# Designing a minibinder for a Spirochaetota nucleotidyl transferase domain

The surface covered by the binder joined a helical face, where aromatic and other nonpolar side chains lay among acidic ones, to a short strand and nearby loops. It belonged to a polymerase nucleotidyl transferase domain-containing protein from Spirochaetota. All structures and outcomes here were computed, and none was checked by experiment.

Target sequence: MESANEIMNTILENKDRIKQYGVRKIGIFGSYARGEQNADSDVDLVAEFEDGAKNFDSYMELCFFLEEILHKKVDVLTPEGIDPLMKPGIEKETMYERL

Starting 91-residue minibinder: RRLRRLYRFKRAEARIEPDEEGDRLIVRITYDGREYEVEIDIAEIRASEDSRRVMKDQLREAFREVWEALDFAVFFDVPRIVLRELRDALQ

Backbone model:
């Protein structure tokens, strides 16, 4: 069963393509970050876009590309879209990498 | 038959429900006292040889007309939730 570190390594192996969507930092949270994932778990990600780079196309293409390289369902949040009540918990557990 | 779902965001609410036959996903967005409605054709996506492309094209088209009426934060939250609900419906 893949670990959060293995997920992040796959992301970093594809970082040039992910940067082309305008993403400068990506984080893993949720069951993968806590080591509680199973075979059907979604990969919970936070993607931080460069200023002005986030739009419908870049977001959708990022989501599809991540599912393609990870072979898993992904749930991609952006920092400005995180529910304020959930934000402190998410930030505590998130494993980030700068691209 | 899928139950109706209500999602709340900072300045908006989104209600997402399939139609009776499960062929369409109906998304109603309430923002600043106005209501917007978009439809996603699940049956077309299921029937497609390239479902990711069809899904992307439908989502782009569905939200294109409401895009300028919503701020960026609401717009990205609603498409994210719709994408998740759509993937669940396609399983």
């Amino acid at each position: 069963m893949e670990s959060a570190n293995e997920i992040m390594n796959t992301i970093l192996e594809n970082k040039d393509r992910i940067k082309q969507y305008g993403v400068r930092k990506i984080g893993i949270f949720g069951s993968y970050a806590r080591g509680e994932q199973n075979a059907d778990s979604d990969v919970d990600l936070v993607a931080e876009f460069e200023d002005g780079a986030k739009n419908f196309d870049s977001y959708m293409e990022l989501c599809f590309f991540l599912e393609e390289i990870l072979h898993k369902k992904v749930d991609v949040l952006t920092p400005e879209g995180i529910d304020p009540l959930m934000k402190p918990g998410i930030e505590k557990e998130t494993m980030y990498e700068r691209l | 038959r899928r139950l109706r779902r209500l999602y709340r965001f900072k300045r908006a609410e989104a209600r997402i429900e399939p139609d009776e036959e499960g062929d369409r996903l109906i998304v109603r967005i309430t923002y600043d006292g106005r209501e917007y409605e978009v439809e996603i054709d699940i049956a077309e996506i299921r029937a497609s040889e390239d479902s990711r492309r069809v899904m992307k094209d439908q989502l782009r088209e569905a939200f294109r007309e409401v895009w300028e009426a919503l701020d960026f934060a609401v717009f990205f939250d609603v498409p994210r939730i719709v994408l998740r609900e759509l993937r669940d419906a396609l399983q």

Mutations always refer to the binder. Each mutant was built from and compared with the incumbent, the best design up to that point.

## 1. S51->L/D57->E

Both positions lay in binder helix 2, with no assignable contacts because the starting design lacked a reliable pose. Predicted affinity stayed about level, and the start remained the incumbent. Neither new side chain touched the target consistently.

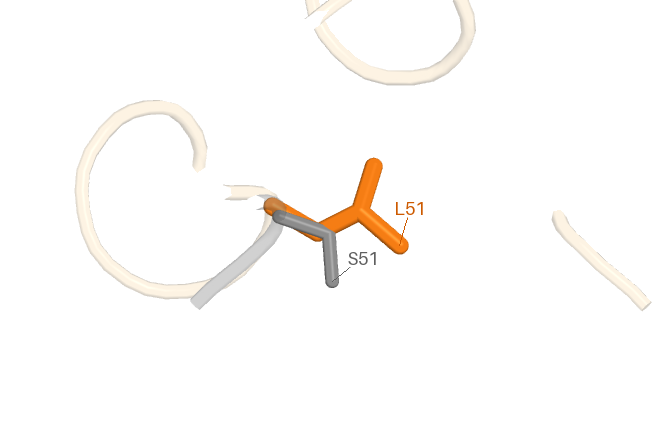
S51->L, with no target residue near enough to draw; close-ups show old side chains gray, new ones orange and target residues blue. These views use one predicted model apiece and draw its polar contacts as dashes; the text counts only contacts that most of the models share.

## 2. R52->K/P79->V

R52 in helix 2 and P79 in helix 3 likewise had no defined partners. Predicted affinity rose, and this mutant became the incumbent. K52 lay against target F64 and paired with E68, while V79 packed on target F56 and Y59. Replacing proline may have steadied the helix facing those rings, though neither mutation was tested alone.

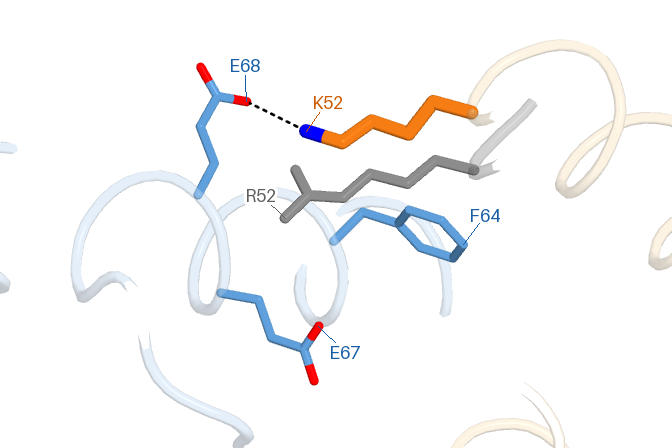
R52->K with target F64, E67 and E68.

## 3. F9->L/K52->R

F9, in strand 1, had no lasting target contact; K52 touched target F64 and E68. The model saw little difference, and the incumbent stayed. R52 kept the same partners and L9 found none. Since arginine served here, V79 was probably the more useful part of the previous mutant.

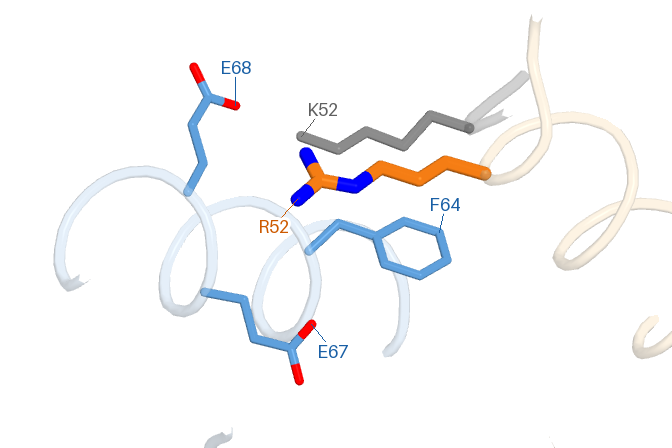
K52->R beside target F64, E67 and E68.

## 4. R60->Y/R87->V

R60 in helix 2 packed on target F56 and M60 and formed salt bridges with D57 and E61. R87 in helix 3 paired with target E67 and hydrogen-bonded to the V74 backbone. By the model, this mutant was far less likely to bind, and it was dropped. It had no dependable pose, plausibly because neutral residues could not replace the charge pairing.

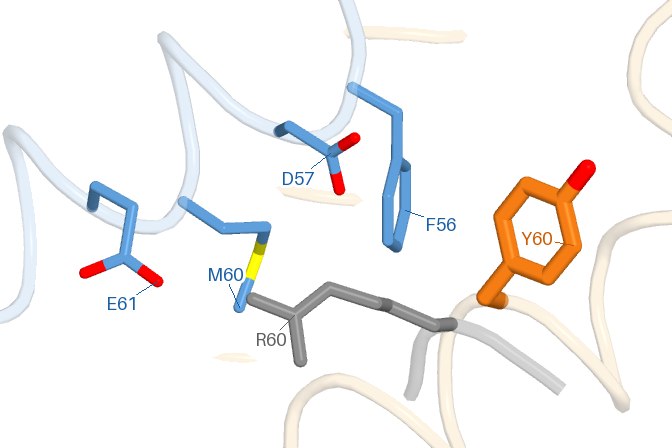
R60->Y with target F56, D57, M60 and E61.

## 5. K56->H/F76->W

K56 in helix 2 lay across target M60, E61 and F64, pairing with E61. F76 in helix 3 rested on target K54, N55, F56 and Y59. Predicted affinity fell, leaving the incumbent in place. The model could not place this mutant reliably. Histidine's shorter reach and weaker charge, or tryptophan's bulk, could have been responsible.

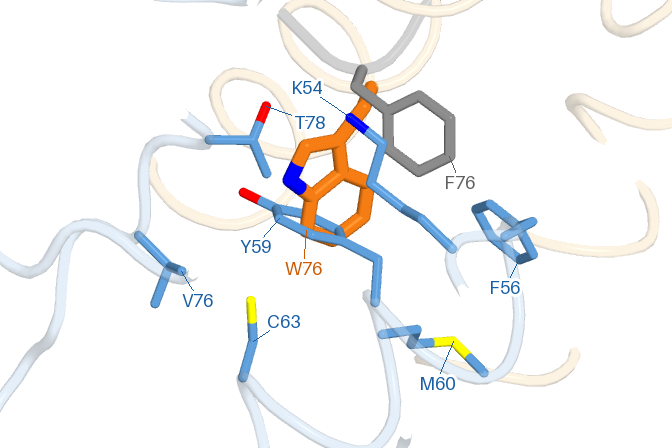
F76->W laid onto the earlier design's pose, with target K54, F56, Y59 and M60 among the residues drawn.

## 6. F72->L/F76->I

These helix 3 rings both touched target K54, with F76 also reaching N55, F56 and Y59. Predicted affinity held steady, and the incumbent was retained. L72 still met target K54, and I76 kept K54 and Y59. Aliphatic side chains apparently gave enough nonpolar cover at both positions.

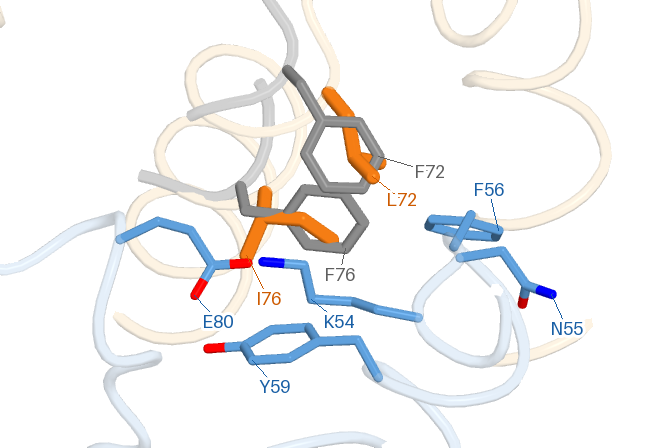
F76->I and F72->L with target K54, N55, F56, Y59 and E80.

## 7. D77->N/R84->K

In helix 3, D77 only grazed target G81, and R84 only grazed target D42. Predicted affinity rose sharply, making this the incumbent. N77 packed on target G81 and hydrogen-bonded to its backbone, K84 paired with target D75, and binder A73 reached target E80. Binder K52 lost its salt bridge to target E68. Asparagine can donate a hydrogen bond and removes a negative charge near an acidic surface, a plausible benefit, although K84 may have contributed too.

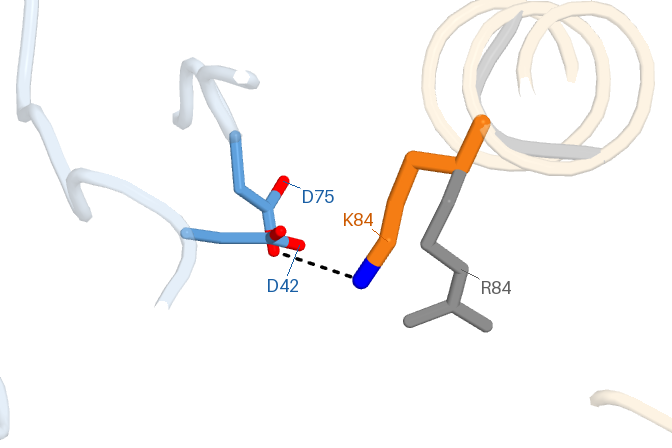
R84->K with target D42 and D75.

## 8. R60->K/K84->H

R60 spanned target F56, D57, M60 and E61, and K84 paired with target D75. The mutant was less likely to bind, by the model, and was set aside. K60 kept only target F56 and D57, while H84 merely brushed target D42. Reduced charge pairing at either position may explain the decline.

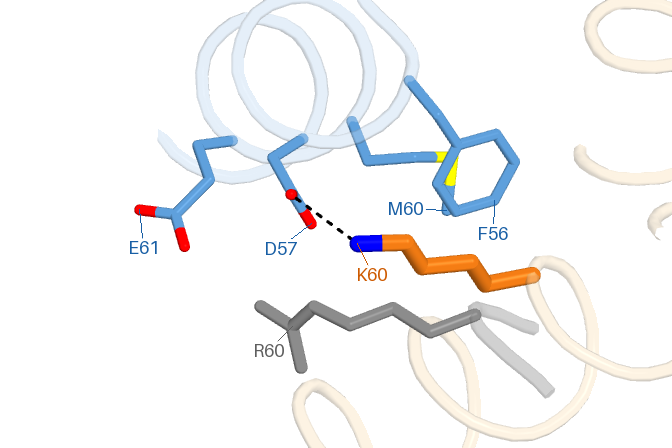
R60->K beside target F56, D57, M60 and E61.

## 9. K10->P/A14->V/E37->V

Loop residue K10, A14 in strand 2 and E37 in strand 4 all lacked persistent target contacts. Predicted affinity scarcely moved, so the incumbent stood. The replacements also stayed off the target. Binder K84 lost its contact with target D75, suggesting that this salt bridge was dispensable.

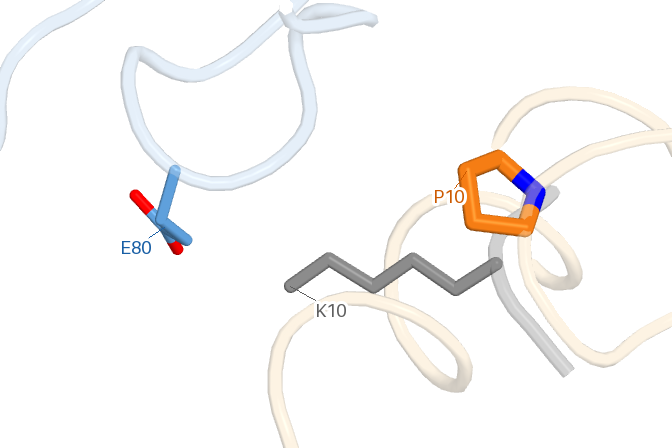
K10->P with target E80.

## 10. K56->I/L83->T

K56 touched target M60, E61 and F64, and L83 in helix 3 packed on target C63 and F64. Predicted affinity dropped, and neither mutation was kept. I56 retained only target F64, while T83 shifted to target M60. The lost salt bridge to E61, or a small polar residue on a nonpolar patch, probably accounted for the cost.

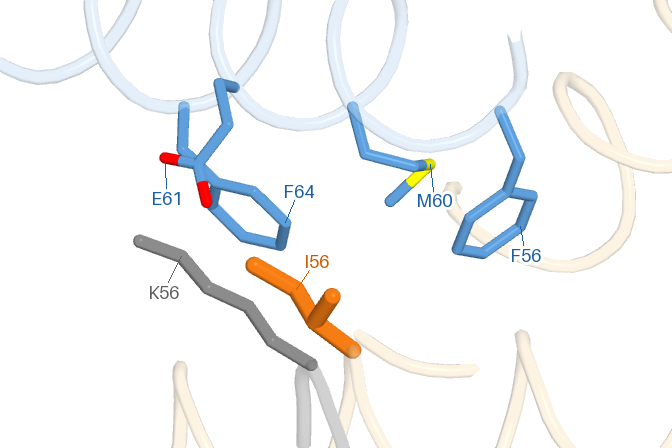
K56->I with target F56, M60, E61 and F64.

## 11. R80->K/R87->M

Both helix 3 arginines reached the target strand: R80 paired with D75 and packed on L77, while R87 bonded to the V74 backbone and also paired with helical E67. Predicted affinity fell steeply, and the incumbent remained. No reliable pose emerged. Methionine lacks charge, and lysine cannot reproduce arginine's broad hydrogen-bonding head, so either substitution could have mattered.

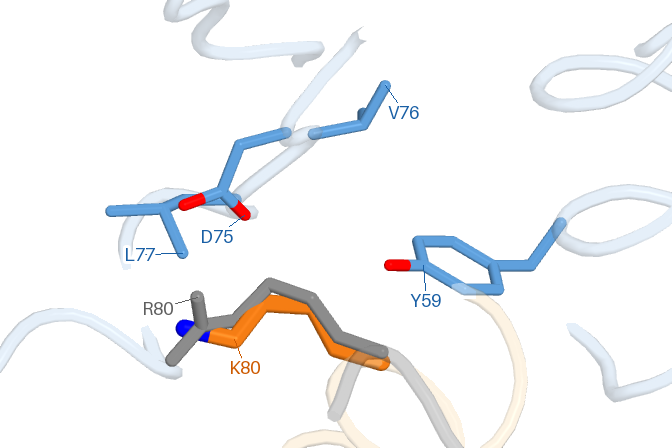
R80->K with target Y59, D75, V76 and L77.

## 12. K10->P/V38->L/W67->K

K10 and the strand 4 residue V38 had no regular target partners; W67 in helix 2 rested on target N55. The model judged this mutant more likely to bind, and it became the incumbent. None of the new residues held a target contact. Elsewhere, binder K56 gained a salt bridge to target D57 and binder L83 reached target M60, while binder R60 lost target M60 and E61. These shifts did not clearly explain the gain.

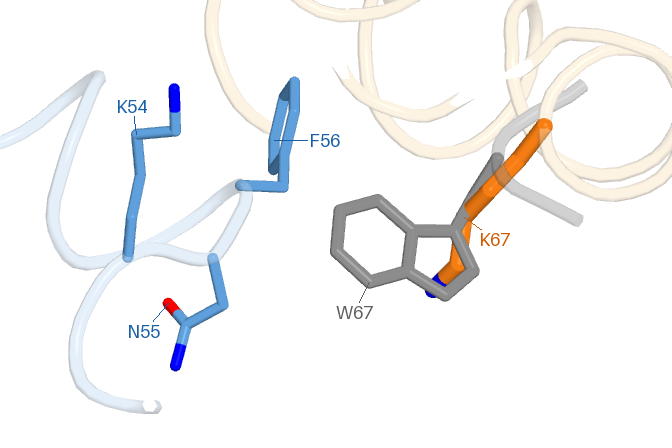
W67->K with target K54, N55 and F56.

## 13. R80->E/L83->V

R80 paired with target D75 and touched L77; L83 covered target M60 and C63. A large fall in predicted affinity left the incumbent unchanged. E80 of the binder turned to target K54, Y59, L77 and T78, forming a salt bridge and hydrogen bonds, while V83 met target Y59 and M60. The new contacts apparently could not make up for losing the D75 pairing, leucine's reach, or both.

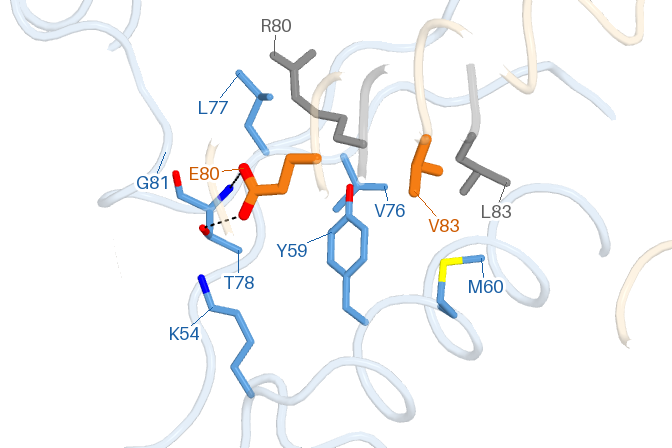
R80->E and L83->V with target residues including K54, Y59, M60, L77 and T78.

## 14. K52->R/R80->F

K52 lay on target F64, and R80 engaged target D75 and L77. This mutant was much less likely to bind in the model and was discarded. R52 added a salt bridge to target E68. F80 packed along target D75, V76 and L77 without charge pairing, and binder N77 lost its hydrogen bond to target G81. Because K52->R had been tolerated in mutant 3, losing R80 was the likelier cause.

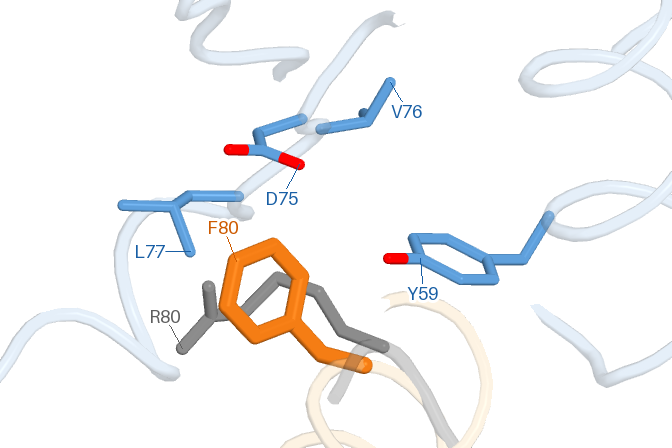
R80->F against target Y59, D75, V76 and L77.

## 15. L59->D/V79->I/R80->K

L59 in helix 2 covered target F56 and M60, V79 touched target F56 and Y59, and R80 paired with target D75. Predicted affinity plunged, and the incumbent was kept. The pose became uncertain. Aspartate on a nonpolar patch and the loss of R80 were both plausible causes, leaving the effect of I79 unknown.

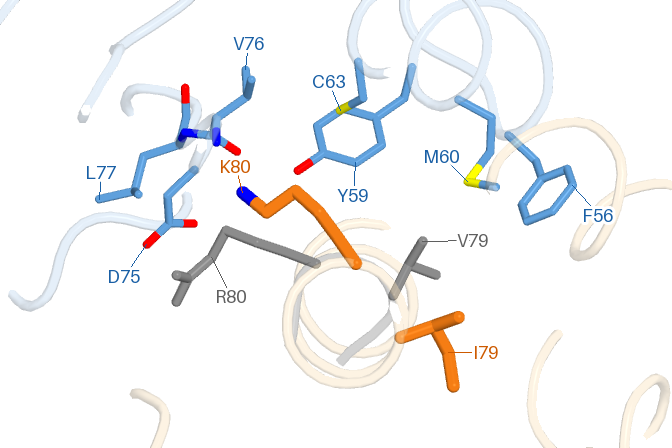
R80->K and V79->I laid onto the earlier design's pose, with target residues including F56, Y59, D75 and L77.

## 16. K56->L/L59->Y/F76->D

K56 paired with target D57 and E61, L59 packed on target F56 and M60, and F76 covered target K54, N55, F56 and Y59. The model made binding far less likely, so none of these was carried forward. L56 touched only target F64, while Y59 of the binder kept leucine's partners. D76 paired with target K54 and hydrogen-bonded to T78, but left the aromatic rings and sat near acidic E80. Lost salt bridges at 56 and lost nonpolar cover at 76 probably outweighed the new bonds.

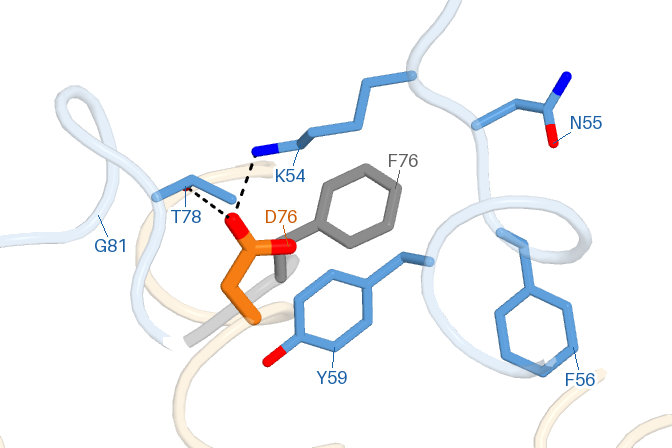
F76->D with target K54, N55, F56, Y59, T78 and G81.

## 17. N77->P/L83->V/K84->R

N77 bonded to the target G81 backbone, L83 packed on target M60 and C63, and K84 only skimmed target D42 and D75. Predicted affinity fell a long way, and the incumbent held. R84 formed salt bridges with both aspartates, but P77 lost the hydrogen bond and V83 hardly reached target F64. Proline may also have distorted helix 3, since binder A73 and F76 lost contacts too.

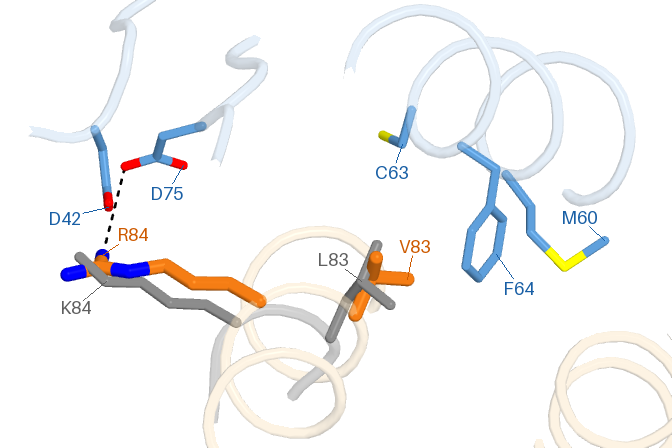
K84->R and L83->V with target D42, M60, C63, F64 and D75.

## 18. F63->L/F72->E

F63 in helix 2 had no stable target contact in the incumbent, and F72 rested on target K54. Predicted affinity rose, and the mutant took over as incumbent. L63 lightly touched target F56. E72 kept the packing on target K54 and added a salt bridge, despite lying near target E80. That pairing was a plausible source of the gain, though L63 was not separated from it.

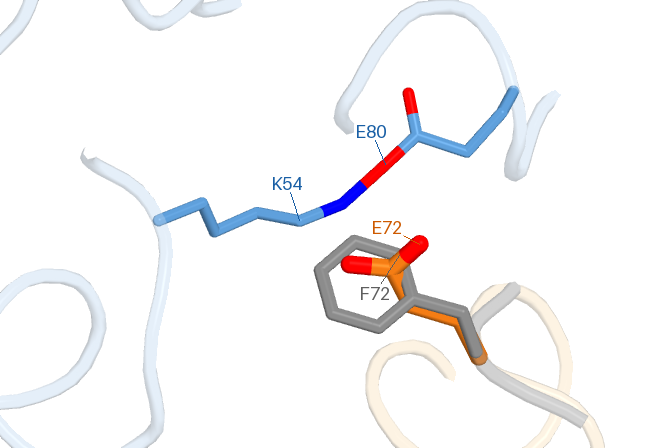
F72->E with target K54 and E80.

## What the predictions favored

Mutant 18 was the best overall, with a confidently modelled interface and far higher predicted affinity than the start. It carried K10->P/V38->L/R52->K/F63->L/W67->K/F72->E/D77->N/P79->V/R84->K.

Final sequence: RRLRRLYRFPRAEARIEPDEEGDRLIVRITYDGREYELEIDIAEIRASEDSKRVMKDQLREALREVKEALDEAVFFNVVRIVLKELRDALQ

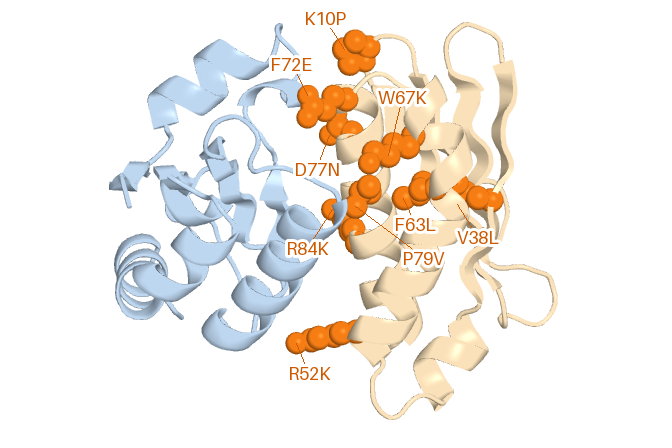
The final complex, with the target pale blue, the binder pale orange and side chains that differ from the start as orange spheres.

The predictions favored a nonpolar center on binder helices 2 and 3. Binder L59, F75, F76, V79 and L83 covered target F56, Y59, M60 and C63, while binder M55 and K52 lay on target F64. Isoleucine was tolerated at 76, and arginine at 52.

Around that center, the model preferred long basic side chains facing the target's acids: binder K56 and R60 at target D57 and E61, binder R80 at target D75, and binder R87 at target E67 and the V74 backbone. The evidence was strongest for R80, as every mutant replacing it fared far worse, even with lysine. At the edges, the favored design placed asparagine at 77 against the target G81 backbone, and acids at 72 and 88 against target K54 and K73.

The predictions argued against proline at 77 or 79, aspartate at 59 or 76, smaller branched residues at 83, and giving up K56, R60, R80 or R87. Because mutations always came in groups, these preferences remained inferences. New salt bridges did not rescue predicted affinity in mutants that also gave up central packing or the pairing between binder R80 and target D75.